# Designing a minibinder for a MerR-type domain

Oily and charged side chains sit close together on the helices of this target, an HTH merR-type domain-containing protein from Bacillales. A binder has to cover phenylalanines, tyrosines and leucines without leaving the neighbouring glutamates short of water or polar partners.

Target sequence: MLYTVKEMAKFANVTIKTLHHYHKIGLLYPYKVSEAGYRLYGMKELERLQQILFYRELDFPLKEIKNYWMVGLTEYPSCPGRSS

Starting 73-residue minibinder: QNDYDYLGGKEPTRIERMAYELGGEAADLAIRFRGKLNFLAKNAKKMSKEEKLRVLREALDYIRQIVDILEAQ

Computed backbone of the complex, before any changes:
Amino acid sequence: MLYTVKEMAKFANVTIKTLHHYHKIGLLYPYKVSEAGYRLYGMKELERLQQILFYRELDFPLKEIKNYWMVGLTEYPSCPGRSS
Amino acid sequence: QNDYDYLGGKEPTRIERMAYELGGEAADLAIRFRGKLNFLAKNAKKMSKEEKLRVLREALDYIRQIVDILEAQ
Repeated sequence: MLYTVKEMAKFANVTIKTLHHYHKIGLLYPYKVSEAGYRLYGMKELERLQQILFYRELDFPLKEIKNYWMVGLTEYPSCPGRSS
Repeated sequence: QNDYDYLGGKEPTRIERMAYELGGEAADLAIRFRGKLNFLAKNAKKMSKEEKLRVLREALDYIRQIVDILEAQ
């Protein structure tokens, strides 16, 4: 199951601008880019988006959310320079 | 921009809806997940930061298990 950025925003009741911000600060990356050039998001990306929103609702700042993931998510790709 | 209540909310998340639609173990995990979120919604103001993180991580582990089931479909 792959979703566009517009679908992701609708599913989580957030703006596309919010998703761009999360991408810019390294909280959420797309799974891949389609042949037509659209960023596509899978189930792991949807899970991560929902995790961000749960942390945010408990009043944790975005910078602390990265720290919590580092403790709990050992296999998640962490570097924006990764090509795969 | 939306303001809504994931923790004690009236609306299930997208992943919860998918789990309920699949049924079985996924639906059971979604029930446990929502129970943890409801506990947080009721008690977060009285909990330390560390306690809130522990309970949230338990809830997120249920979500991870649901996603594993959904991806295996």

All structures and outcomes here are computed, and none is measured. Each round makes substitutions in the incumbent, the best design so far, and compares the result with it. Residues belong to the binder unless marked as the target's.

## Round 1: N2D/L56I

N2D/L56I compromises predicted affinity, so the incumbent stays. Leu56, in helix 3, lies against target Phe54, Tyr55 and Leu58. Isoleucine branches closer to the backbone and loses the phenylalanine. In the N-terminal loop, Asp2 gains a backbone hydrogen bond to target Asn13, which Asn2 only grazed, but this apparently does not compensate.

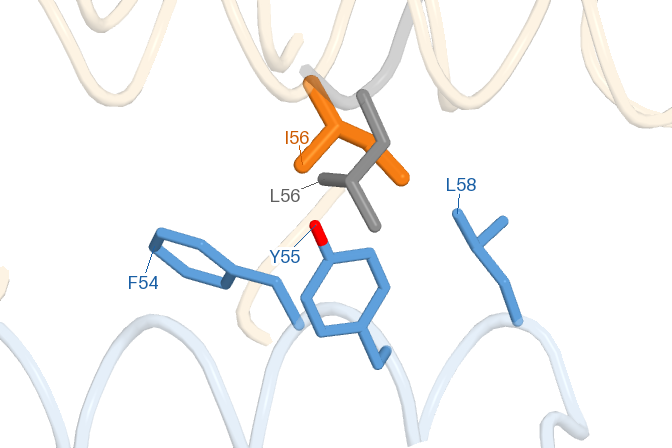
L56I beside target Phe54, Tyr55 and Leu58, with the old side chain gray, the new one orange and target residues blue. These views use one predicted model apiece and draw its polar contacts as dashes; only those that persist from model to model count as bonds in the text.

## Round 2: K49L/L56F

Mutant K49L/L56F has sharply diminished predicted binding and no reliable bound structure. Lys49, in helix 3, rests on target Phe60, forms a salt bridge with target Glu64 and hydrogen bonds to target Tyr68. Leucine can make neither polar interaction, and phenylalanine may crowd the space Leu56 fills. Either could be responsible.

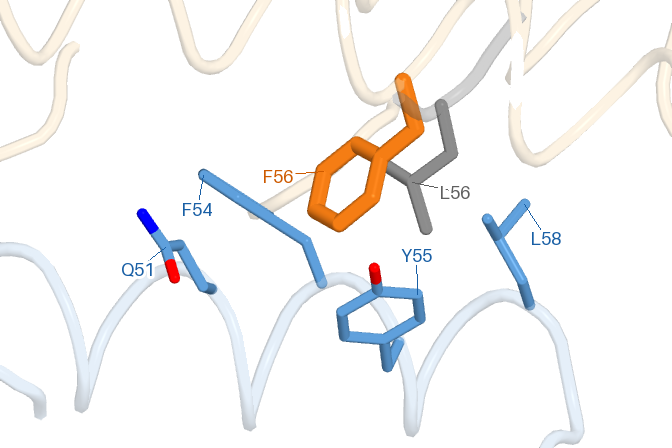
L56F with target Gln51, Phe54, Tyr55 and Leu58.

## Round 3: Y4F/L7F/L53Y/E71Q

Following Y4F/L7F/L53Y/E71Q, predicted binding is essentially unaltered, and the incumbent stands. In the loop, Phe4 leaves target Asn13, while Phe7 keeps target Phe54 and Glu57 but loses target Leu58 and a backbone hydrogen bond. In helix 3, Tyr53 keeps target Tyr55 and trades target Phe60 and Tyr68 for Trp69. Gln71 retains target Met43 but not target Lys44. The new aromatic surface may offset these losses.

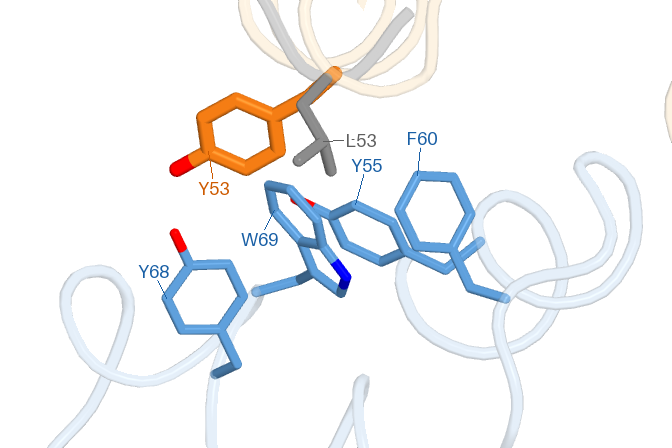
L53Y among target Tyr55, Phe60, Tyr68 and Trp69.

## Round 4: D3S/Y6F/K49R/R57N

For D3S/Y6F/K49R/R57N, modelled binding is steady, and nothing is adopted. Phe6 still covers target Leu53 and Phe54 but lacks the hydroxyl for tyrosine's bond to the backbone of target Ala12. Arg49 preserves the salt bridge and packing, though not the bond to target Tyr68, suggesting that either long cation can serve. Asn57 gains a hydrogen bond to target Tyr55, and position 3 stays out of contact.

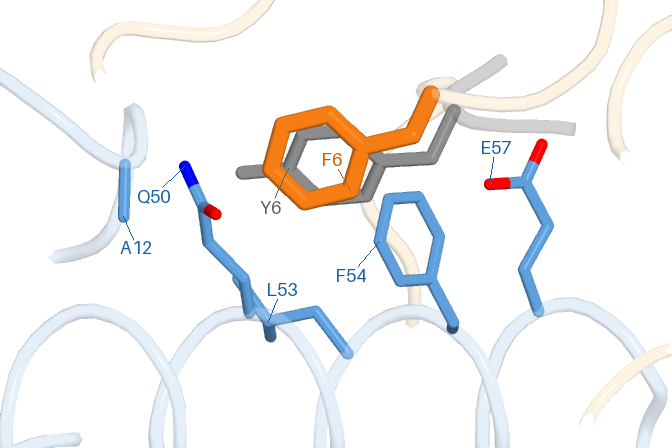
Y6F near target Ala12, Gln50, Leu53, Phe54 and Glu57.

## Round 5: R14M/I15T

Predicted affinity for R14M/I15T is badly compromised. In helix 1, Arg14 lies on target Phe11 and Leu46, and Met14 keeps only the former. Ile15 spans target Met43, Leu46, Glu47 and Gln50, whereas the smaller, polar Thr15 offers just a hydrogen bond to the glutamine. Thr13 and Val67 lose contacts too, so this end of the interface seems to loosen.

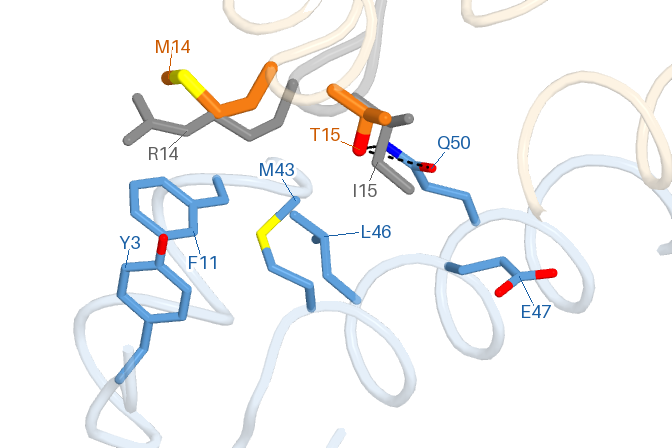
R14M/I15T facing target Tyr3, Phe11, Met43, Leu46, Glu47 and Gln50.

## Round 6: D5S/Y6Q

Mutant D5S/Y6Q shows enhanced predicted binding and becomes the incumbent. Asp5 held a negative charge near target Glu57, and neutral serine removes that repulsion. Gln6 keeps the backbone hydrogen bond to the same glutamate and rests against it, giving up tyrosine's contacts with target Ala12, Leu53 and Phe54. Charge relief is a plausible explanation, though neither substitution is tested alone.

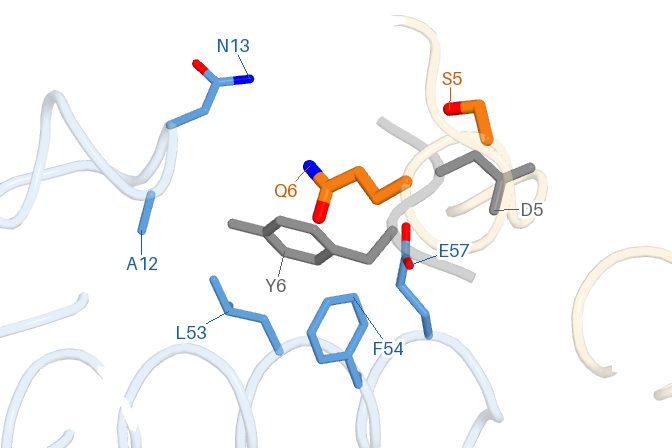
D5S/Y6Q with target Ala12, Asn13, Leu53, Phe54 and Glu57.

## Round 7: I15F/L60A

Following I15F/L60A, predicted binding falls steeply, and no dependable complex emerges. Ile15 fits against target Met43, Leu46 and Glu47, where a rigid ring may be too large. Leu60, in helix 3, meets target Gln51 and Tyr55, and alanine probably leaves a gap there.

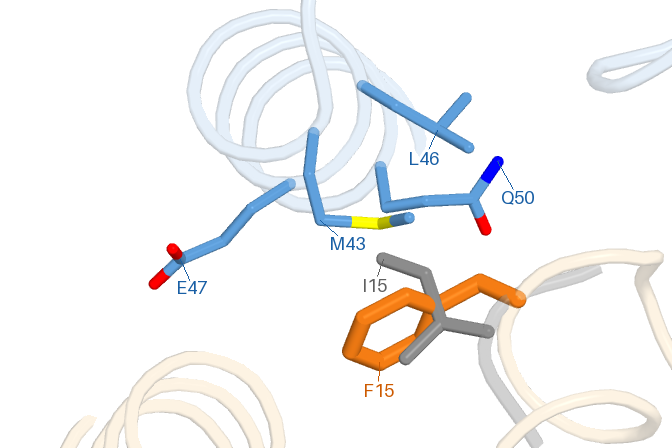
I15F laid onto the earlier design's pose, by target Met43, Leu46, Glu47 and Gln50.

## Round 8: E11Q/R14K/R57F/D61E

For E11Q/R14K/R57F/D61E, predicted binding is higher, and all four substitutions carry forward. Lys14 keeps arginine's contacts with target Phe11 and Leu46. Arg57 only brushed target Tyr55 and Tyr68, while Phe57 settles against both and target Pro77. Positions 11 and 61 make no lasting contact, and Lys52 and Arg64 lose some packing. The added aromatic contact may help, but the credit belongs to the set.

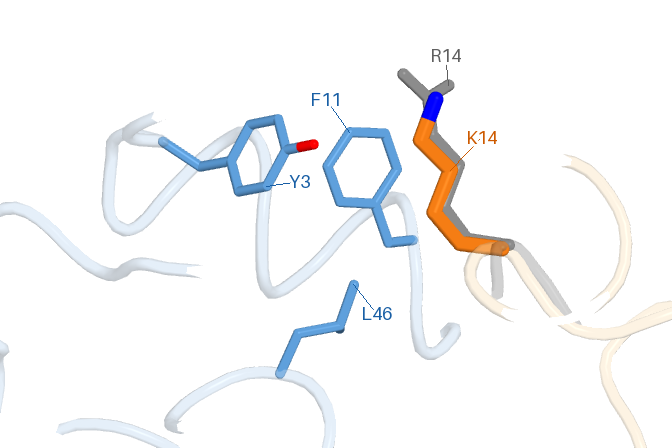
R14K beside target Tyr3, Phe11 and Leu46.

## Round 9: L56I/L60P

L56I/L60P severely compromises predicted affinity, leaving no trustworthy pose. Together these leucines cover target Gln51, Phe54, Tyr55 and Leu58. Proline lacks the backbone NH that a helix needs, so it likely distorts helix 3, adding to any cost of Ile56.

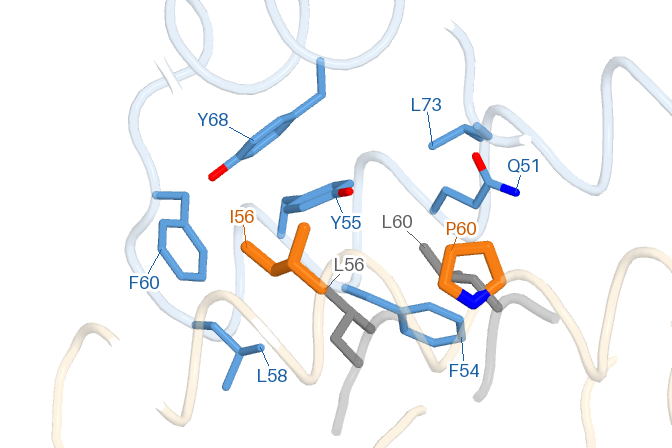
L56I/L60P laid onto the earlier design's pose, with target Gln51, Phe54, Tyr55, Leu58, Phe60 and Tyr68 among the residues drawn.

## Round 10: N2R/A44L

Mutant N2R/A44L has diminished predicted binding and is dropped. Ala44, in helix 2, hardly reaches target Leu58, while Leu44 makes proper contact. Position 2 has no stable partner before or after. The contacts do not explain the decline.

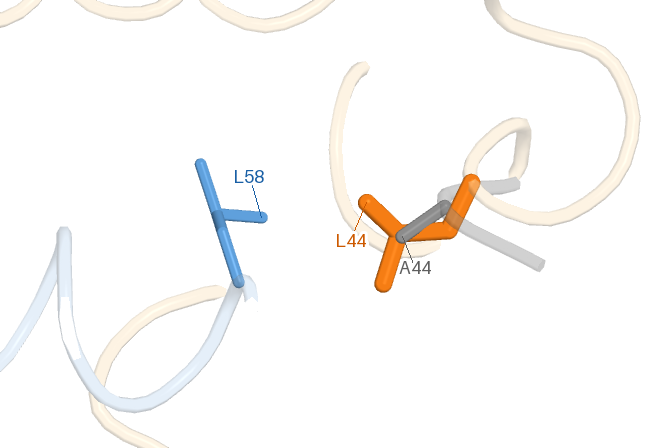
A44L next to target Leu58.

## Round 11: K52A/E61D

Following K52A/E61D, modelled binding is greatly reduced. Lys52, in helix 3, lays its long chain on target Phe60, which alanine cannot reach. Position 61 remains off the interface. Although Tyr4 gains target Leu58, Lys49 loses its salt bridge, and Ser5 and Leu7 lose hydrogen bonds to target Glu57. Lys52 may steady the wider interface, though aspartate could also weaken the helix.

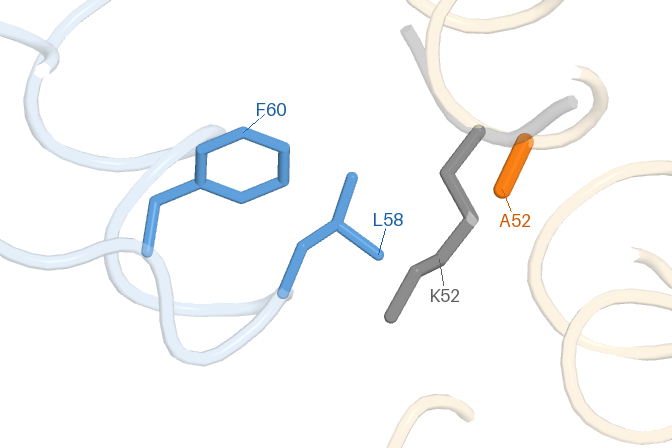
K52A opposite target Leu58 and Phe60.

## Round 12: G8E/R64K

For G8E/R64K, predicted binding holds steady, and the incumbent remains. Glu8 loses glycine's faint contact with target Glu57, while Tyr4 and the Ser5 backbone gain contacts with that residue. Lys64, in helix 3, skims target Glu47 just as arginine did. Both positions appear peripheral in this design.

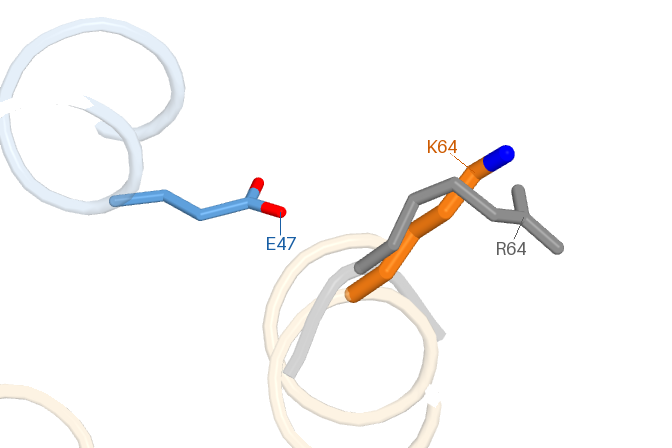
R64K near target Glu47.

## Round 13: K14E/L56I

Predicted affinity for K14E/L56I is heavily compromised. Ile56 again loses target Phe54, this time picking up target Phe60. Glu14 keeps lysine's contacts with target Phe11 and Leu46 but reverses the charge. The drop exceeds that of round 1, hinting that an acid at position 14 carries its own cost.

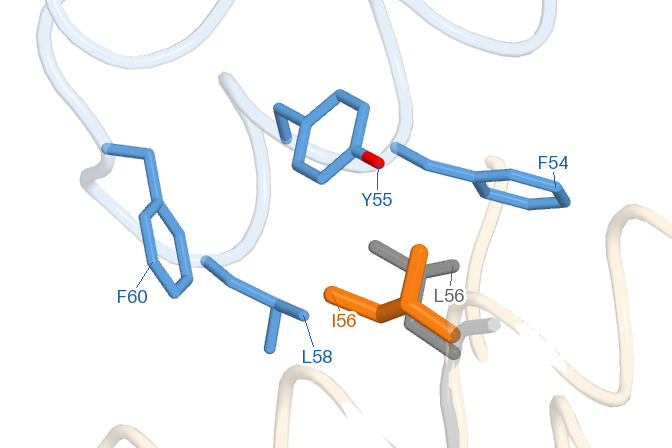
L56I against target Phe54, Tyr55, Leu58 and Phe60.

## Round 14: A44V/L53V

Mutant A44V/L53V shows diminished predicted binding. Val44, like alanine, only grazes target Leu58. Leu53 bridges target Tyr55, Phe60 and Tyr68, whereas the shorter valine reaches only the phenylalanine. Lost coverage of this aromatic cluster is the likelier cause.

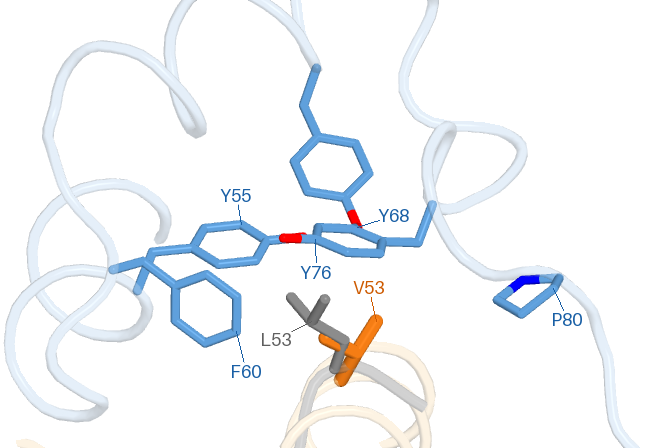
L53V with target Tyr55, Phe60, Tyr68, Tyr76 and Pro80.

## Round 15: L37V/R64K

Following L37V/R64K, predicted binding is reduced. Val37, in helix 2, still touches target Phe54 as leucine did, but Leu60 loses hold of that ring. Lys64 stays marginal at target Glu47. Since R64K was tolerated in round 12, suspicion falls on valine, which may weaken the packing around the phenylalanine.

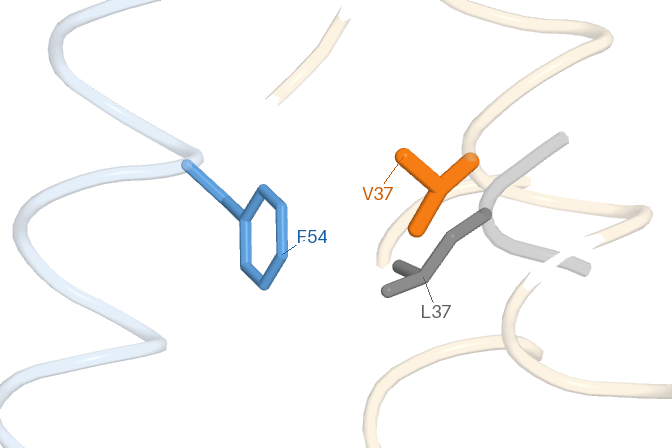
L37V against target Phe54.

## Round 16: S5Q/K14L

For S5Q/K14L, predicted binding is far lower. Ser5 hydrogen bonds to target Glu57 in the incumbent, while the longer Gln5 scarcely meets it. Leu14 retains the packing on target Phe11 and Leu46. Every variant without a positive charge at position 14 has fared badly, although always alongside another substitution.

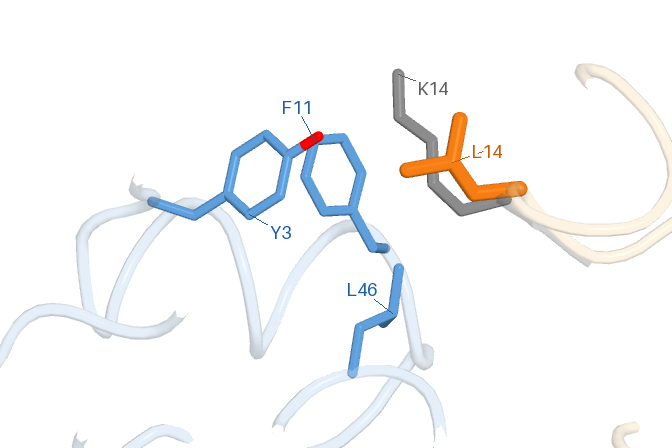
K14L beside target Tyr3, Phe11 and Leu46.

## Round 17: A44F/K49A/L53R/I63V

A44F/K49A/L53R/I63V strongly compromises predicted affinity. Ala49 forfeits the salt bridge to target Glu64 and most contact with target Phe60. Arg53 takes over both partners but abandons target Tyr55 and Tyr68. Phe44 and Lys52 gain packing on target Leu58, and Val63 on target Glu47. Relocating the salt bridge apparently cannot make up for uncovering the tyrosines.

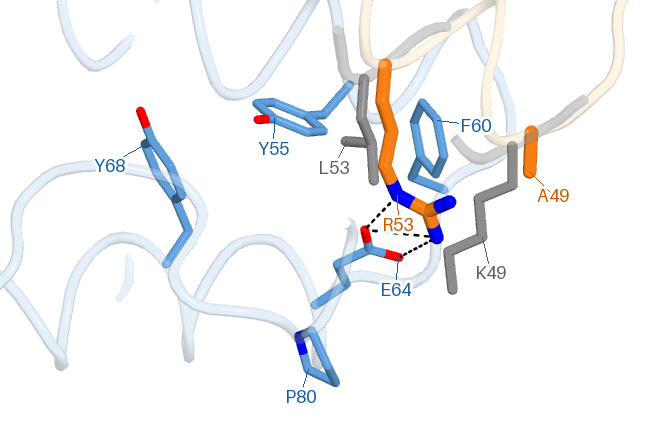
K49A/L53R with target Tyr55, Phe60, Glu64, Tyr68 and Pro80.

## Round 18: A44K/I63Q

Mutant A44K/I63Q has enhanced predicted binding and takes over as incumbent. Both old side chains made only glancing contact. Lys44 now lies along target Leu58 and hydrogen bonds to the backbone of target Glu57, a bond unavailable to the leucine, valine and phenylalanine tried here. Gln63, in helix 3, rests on target Glu47 and bonds to its backbone.

Lys52 also gains a bond to the backbone of target Leu58, and Arg64 forms a salt bridge with target Glu47 despite nearing the positive target Lys44. These polar links probably share the credit.

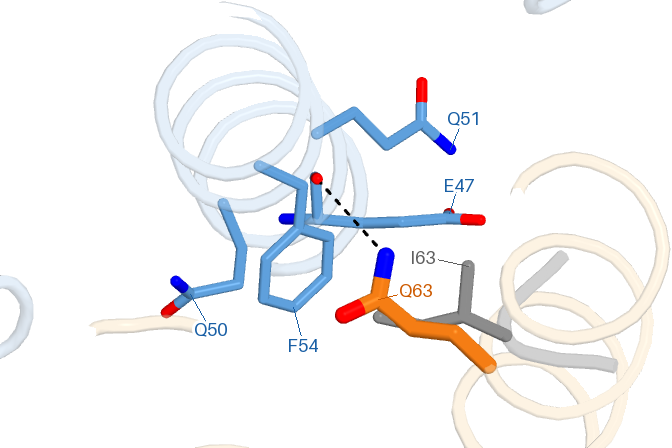
I63Q with target Glu47, Gln50, Gln51 and Phe54.

## Round 19: K49E/K52E/L53Y/E71K

Following K49E/K52E/L53Y/E71K, predicted binding is drastically reduced, with no credible bound arrangement. Glu49 would face target Glu64 with a like charge, Glu52 cannot donate lysine's bond to the backbone of target Leu58, and Lys71 would put a cation beside target Lys44. Tyr53 was tolerated in round 3, so the charge reversals are the stronger suspects.

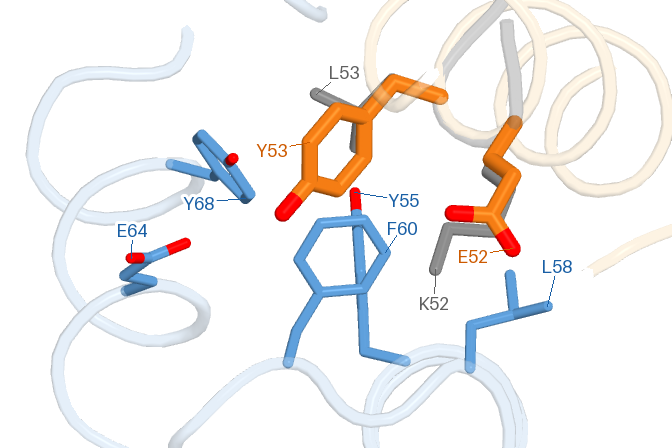
K52E/L53Y laid onto the earlier design's pose, by target Tyr55, Leu58, Phe60, Glu64 and Tyr68.

## The resulting design

The best design comes from round 18 and carries D5S/Y6Q/E11Q/R14K/A44K/R57F/D61E/I63Q. It is predicted to bind far better than the start, with a confidently modelled interface. In this complex Gln6 hydrogen bonds to target Gln50 and the backbone of target Ala12, and covers target Leu53 and Phe54. Phe57 is no longer among the main contacts.

Final sequence: QNDYSQLGGKQPTKIERMAYELGGEAADLAIRFRGKLNFLAKNKKKMSKEEKLRVLFEALEYQRQIVDILEAQ

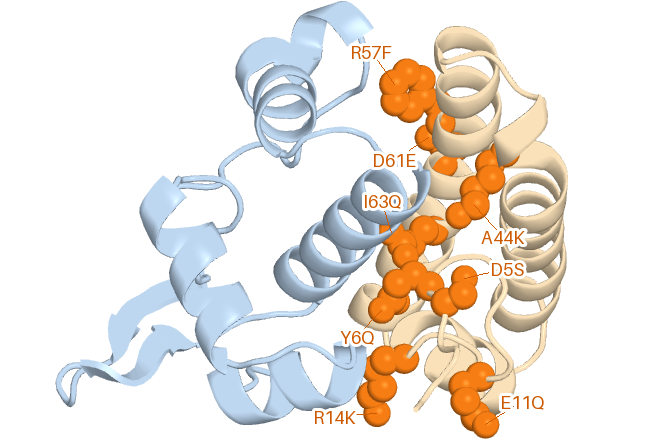
The whole final complex, target pale blue and binder pale orange, with side chains that differ from the start as orange spheres.

## What this target wants

The predictions favor a closely fitted hydrophobic centre. Leu7, Phe33, Leu37, Leu40, Leu56 and Leu60 cover the patch formed by target Phe54, Tyr55 and Leu58. Position 53 needs a leucine or comparably large uncharged side chain for the target's aromatic cluster, and Ile15 suits the surface around target Leu46.

Around that centre, they favor long side chains that can both pack and make polar contacts: lysine or arginine at 14 and 49, lysine at 44 and 52, and glutamine at 6 and 63. A small, neutral hydrogen bond donor at position 5 suits target Glu57.

The modelled results argue against β-branched replacements for the leucines at 37, 53 and 56, alanine or proline at 60, and phenylalanine at 15 or 56. They also disfavor purely oily additions at 44, acids facing target Glu57 or Glu64, and removing the positive charge at 14, 49 or 52. Because substitutions always came in groups, each single-position preference remains an inference.